Side-chain changes in a minibinder against MLP-like protein 423

The target is MLP-like protein 423 from Pentapetalae.

Target sequence: MASSGKLEVDVAIKSGAKKFWDNIRDSTTLFPKAFPDQYKSIEILQGDGKAAGSIRLFTYAEGSPLVKLSKERIDTVDEAKMEVSYSVIEGDLLKYYKMFKATIAVTPKGDGKLGEMDVRV

Starting binder: MTLIEKAKKNKKKNPKVYKKILKKAKKQKLLSPEEKFIVSQIFNIIALIDDDDDAVSDLIVIITFN

All structures and binding effects here are computed estimates that only experiments could confirm.

1. L59Q+F65L sharply reduces predicted binding, so the starting design remains the current lead. On the binder's strand, Leu59 originally nestles against target Val11, Ile13 and Phe20, while Phe65 meets target Tyr97 and Phe100. The variant cannot be placed reliably on the target. Polar glutamine in a hydrophobic patch is a plausible cause, though this pair does not separate the mutations.

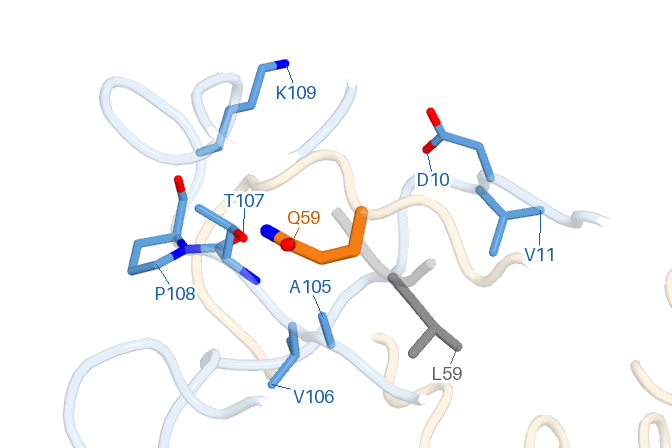
L59Q overlaid on the earlier pose, with the old side chain gray, the new one orange and target residues, including Val11 and Val106, blue. Dashes in these pictures mark polar contacts in a single prediction; a bond that most other predictions lack is treated as absent in the text.

2. With N44V+S57V, the modelled interaction gets weaker, and the pair is dropped. Binder Asn44, in helix 3, hydrogen-bonds to target Gln38 and Tyr39, and the strand's Ser57 to the backbone of target Ser15 and Ala17. Both valines trade these bonds for nonpolar contacts, which apparently do not compensate.

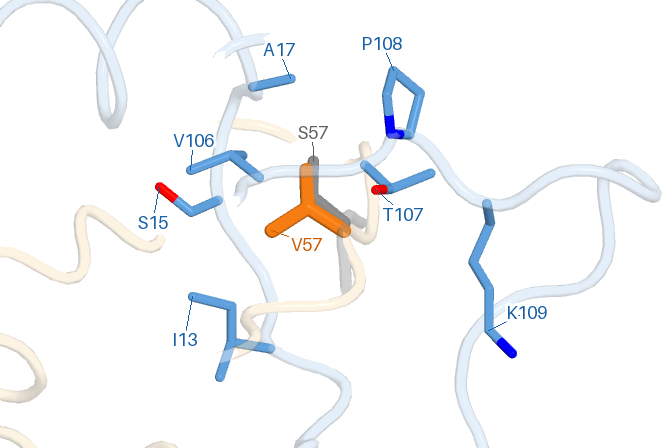
S57V near target Ile13, Ser15, Ala17 and Val106.

3. E35R+A55N+S57T+I60L is predicted to strengthen binding and becomes the current lead. On the binder's strand, Asn55 adds contact with target Gly16, and Leu60 stays against target Asp10. Thr57 is branched like valine, but its hydroxyl preserves serine's hydrogen bonds. In binder helix 3, Arg35 loses glutamate's bond to target Ser3. No single mutation can take the credit.

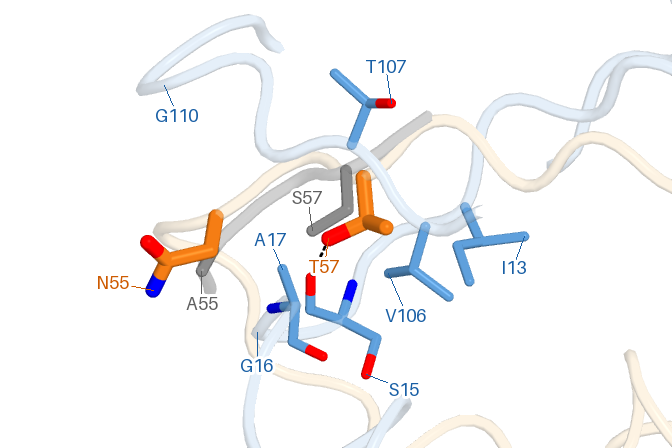
S57T and A55N beside target Ile13, Ser15, Gly16 and Ala17.

4. The predicted effect of D58F is negative, so aspartate stays. Binder Asp58, on the strand, forms salt bridges with target Lys109 and Arg120. Phenylalanine gives these up while touching target Ala12 and Leu114. The charge pairing seems worth more, even with the target's like-charged Asp10 nearby.

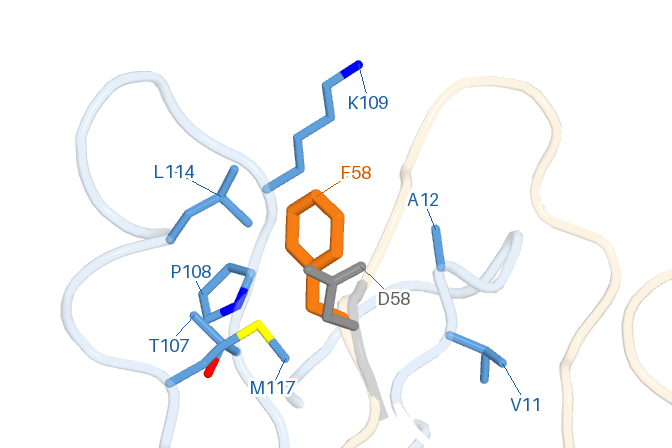
D58F among target Ala12, Lys109 and Leu114.

5. L3E+D50S is predicted to be severely damaging and is discarded. Leu3, in binder helix 1, rests on target Leu30 and Ala34, whereas glutamate hydrogen-bonds to target Asn23. In a binder loop, Ser50 only grazes the surface where aspartate makes a salt bridge with target Lys19. Either the hydrophobic loss or the electrostatic one could be responsible, or both.

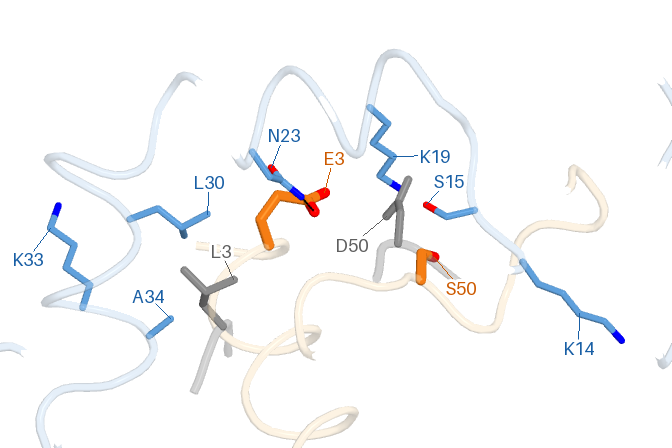
D50S and L3E with target Lys19, Asn23, Leu30 and Ala34.

6. Predicted binding is greatly reduced by A25I+L48E+D52E+I63Q, and none is kept. In the current lead, Leu48 of helix 3 meets target Phe31 and Phe35, and the strand's Ile63 meets target Leu7, Phe100 and Ala102. Binder Ala25 (helix 2) touches target Leu7, and binder Asp52 (loop) target Ser15. No reliable bound structure emerges. The polar replacements at 48 and 63 are the likeliest culprits, given their greasy surroundings.

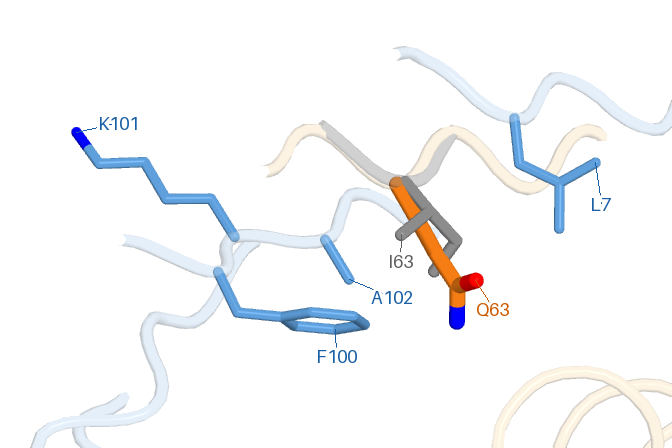
I63Q with target Leu7, Phe100 and Ala102.

7. D52N is predicted to weaken binding and is set aside. The binder's loop residue Asp52 touches target Ser15 and shares a backbone hydrogen bond with target Lys14, but asparagine holds no lasting contact. Since the side chains are similar in size, losing the charge may shift the loop.

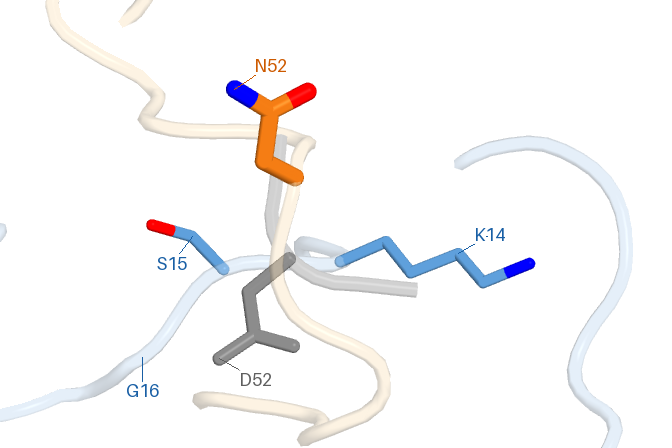
D52N beside target Lys14, Ser15 and Gly16.

8. L3F makes the modelled interaction weaker, so leucine remains. The ring keeps contact with target Leu30 but exchanges target Ala34 for Asn23, and binder Ile45 and Leu48 lose touch with target Phe31 and Phe35, respectively. Extra bulk in helix 1 may disturb the neighboring fit.

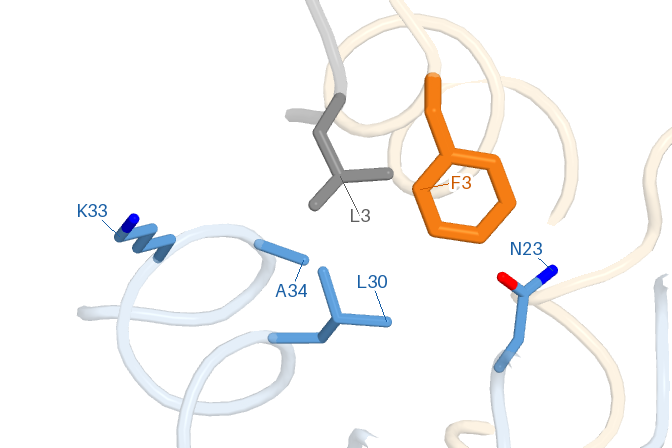
L3F near target Asn23, Leu30 and Ala34.

9. D58Y+L60V has a negative predicted effect and is not adopted. Both strand positions keep their backbone bonds, and binder Val60 adds contact with target Glu8. Tyr58, however, touches target Ala12 without the salt bridges to Lys109 and Arg120. The parallel with D58F suggests that the missing charge matters.

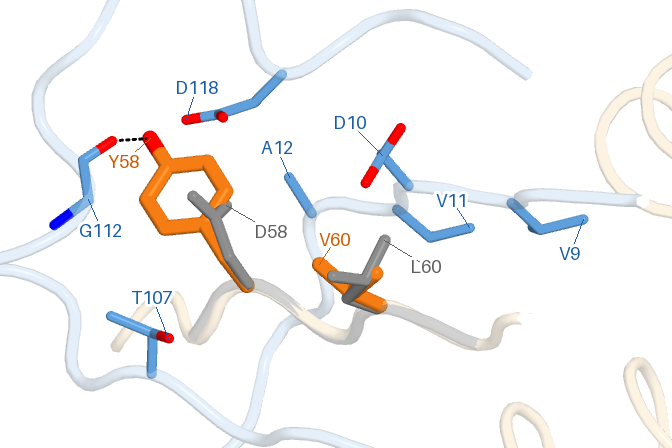
D58Y and L60V along target Asp10, Ala12 and Thr107.

10. Predicted binding is improved by L31K, which joins the current lead. This binder loop position keeps its backbone hydrogen bond to target Tyr97 but no longer leans on target Tyr96 and Tyr97. Lysine may suit a partly exposed site, but the contacts do not explain the gain.

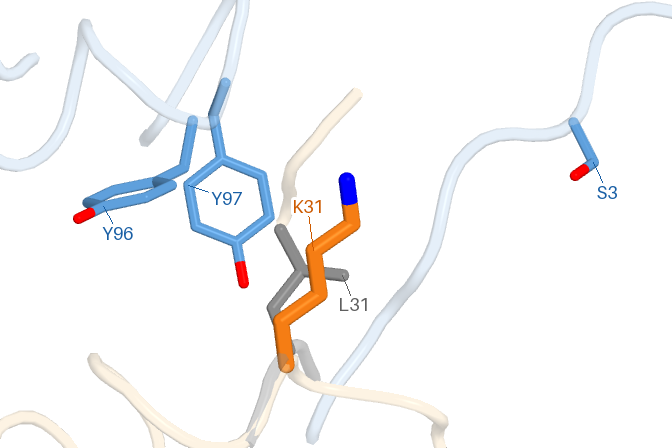
L31K near target Ser3, Tyr96 and Tyr97.

11. K13H+F65L leaves predicted binding essentially unchanged, and the current lead stands. Binder position 13, in helix 1, has no persistent target contact with either residue. Binder Leu65 loses target Lys6 but still reaches Gly5, Tyr97 and Phe100. This tolerance points to L59Q as the main problem in variant 1, although the backgrounds differ.

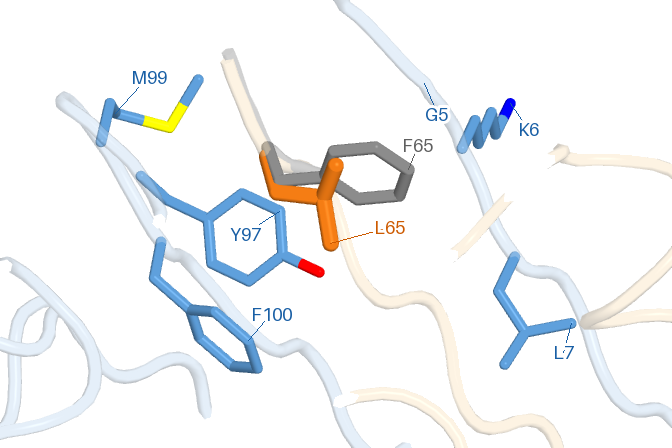
F65L with target Gly5, Lys6, Tyr97 and Phe100.

12. K29G is predicted to be advantageous and is carried forward. Lys29, in the loop after binder helix 2, makes no stable target contact, and glycine merely brushes target Ser3. Contacts shift in helix 1, where binder Lys8 gains a hydrogen bond to the backbone of target Ala34. Glycine's backbone freedom may let the helices settle differently.

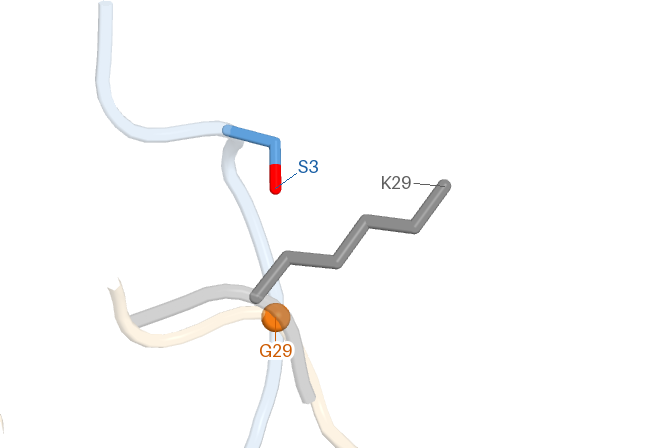
K29G next to target Ser3.

13. With Q28L+T64Q, the modelled interaction gets much weaker, and both are rejected. Binder position 28, in helix 2, still touches target Leu7, and strand position 64 keeps its contact with target Lys6 and backbone bond to Lys101. These local contacts leave the drop unexplained. Losses elsewhere, including the salt bridge from binder Lys16 to target Glu116, may contribute.

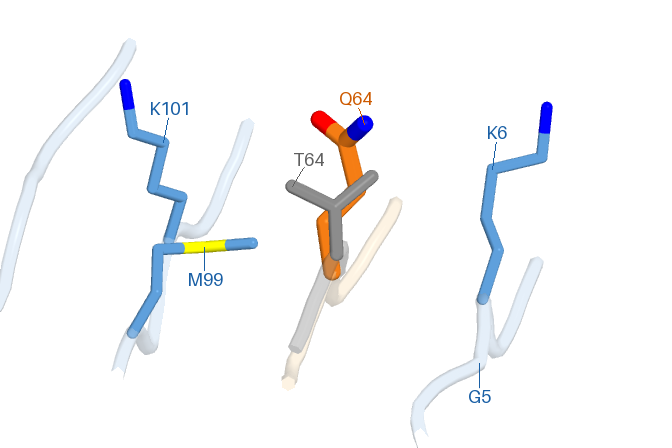
T64Q near target Lys6, Met99 and Lys101.

14. F65W is predicted to be tolerated, with no clear gain, so phenylalanine stays. Near the end of the binder's strand, the larger ring gains target Leu7, loses Ser3 and retains Tyr97 and Phe100. This site appears to accept hydrophobic side chains of several sizes.

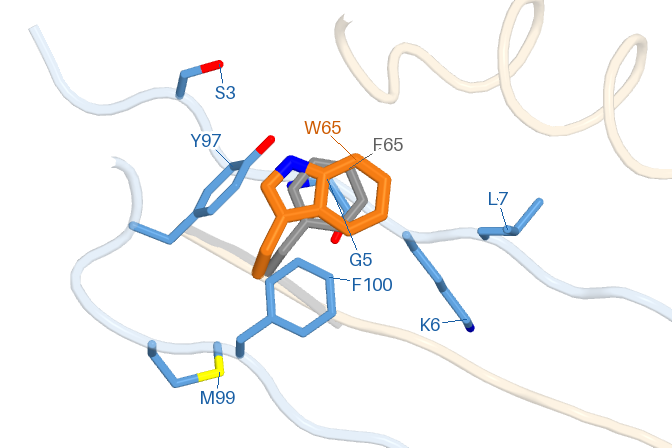
F65W among target Leu7, Tyr97 and Phe100.

15. The predicted effect of I4A+L30I is positive, making this variant the current lead. In binder helix 1, Ala4 touches target Ala34 and Pro36, where isoleucine touches Lys33 and Ala34. The binder's loop residue Ile30 keeps target Leu7 but releases Tyr97. Binder Lys20 also gains a salt bridge to target Asp118, so the benefit may be indirect, and it cannot be assigned to either mutation.

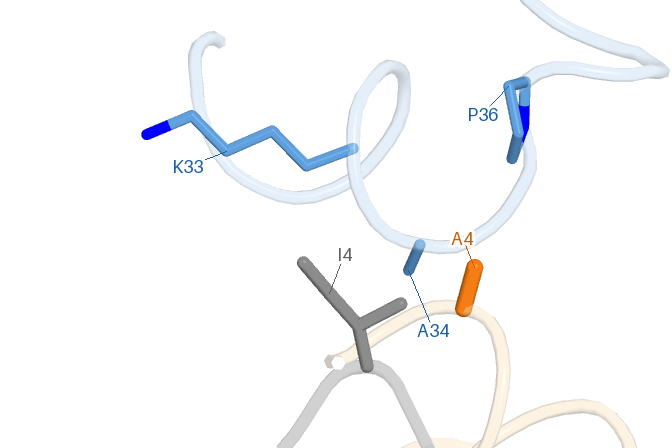
I4A near target Lys33, Ala34 and Pro36, with the old binder overlaid on the new pose.

16. D51Q+D58S reduces predicted binding and is not retained. In the binder's loop, Gln51 still bonds to the backbone of target Lys14 and adds contact with Ile13. Binder Ser58 hydrogen-bonds to target Asp10 but forfeits the salt bridges to Lys109 and Arg120, a likely cost shared by every replacement tried there.

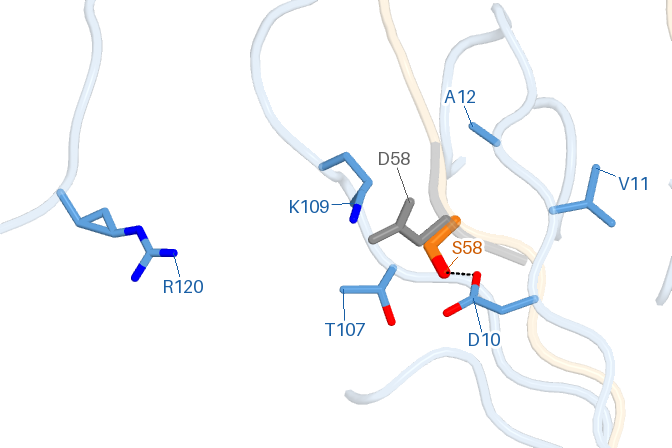
D58S with target Asp10, Lys109 and Arg120.

The best design overall is variant 15, carrying I4A+K29G+L30I+L31K+E35R+A55N+S57T+I60L. Its predicted binding is greatly improved over the start, and its interface is modelled with confidence.

Final binder: MTLAEKAKKNKKKNPKVYKKILKKAKKQGIKSPERKFIVSQIFNIIALIDDDDDNVTDLLVIITFN

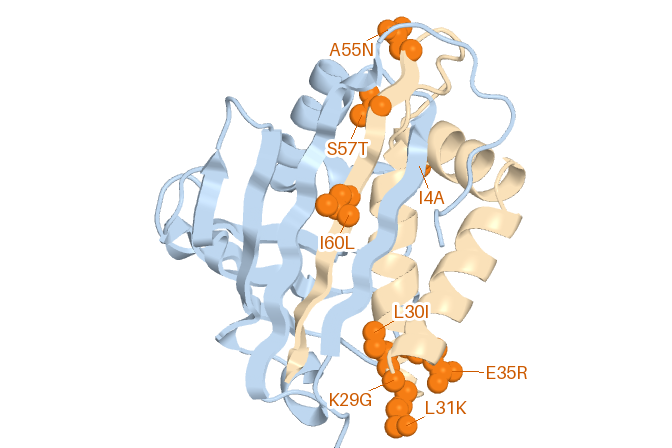
The final complex, with the target pale blue, the binder pale orange and side chains that differ from the start as orange spheres.

The predictions favor a binder strand that pairs its backbone with target strands on both sides, with hydrophobic Leu59 and Ile63 covering nonpolar patches. Along that strand, they favor a small hydroxyl-bearing residue at 57 and aspartate at 58, facing target Lys109 and Arg120. Binder position 65 accepts leucine, phenylalanine or tryptophan.

Elsewhere on the binder, the preferred designs keep leucines at 3 and 48, a hydrogen-bonding asparagine at 44, and aspartates at 50 and 52. Glycine at 29 and lysine at 31 each improve predicted binding despite little direct contact. The models argue against putting polar groups into hydrophobic patches, removing those acidic charges, placing a ring at position 3, or combining Q28L with T64Q. Preferences inferred only from combined mutations remain the least certain.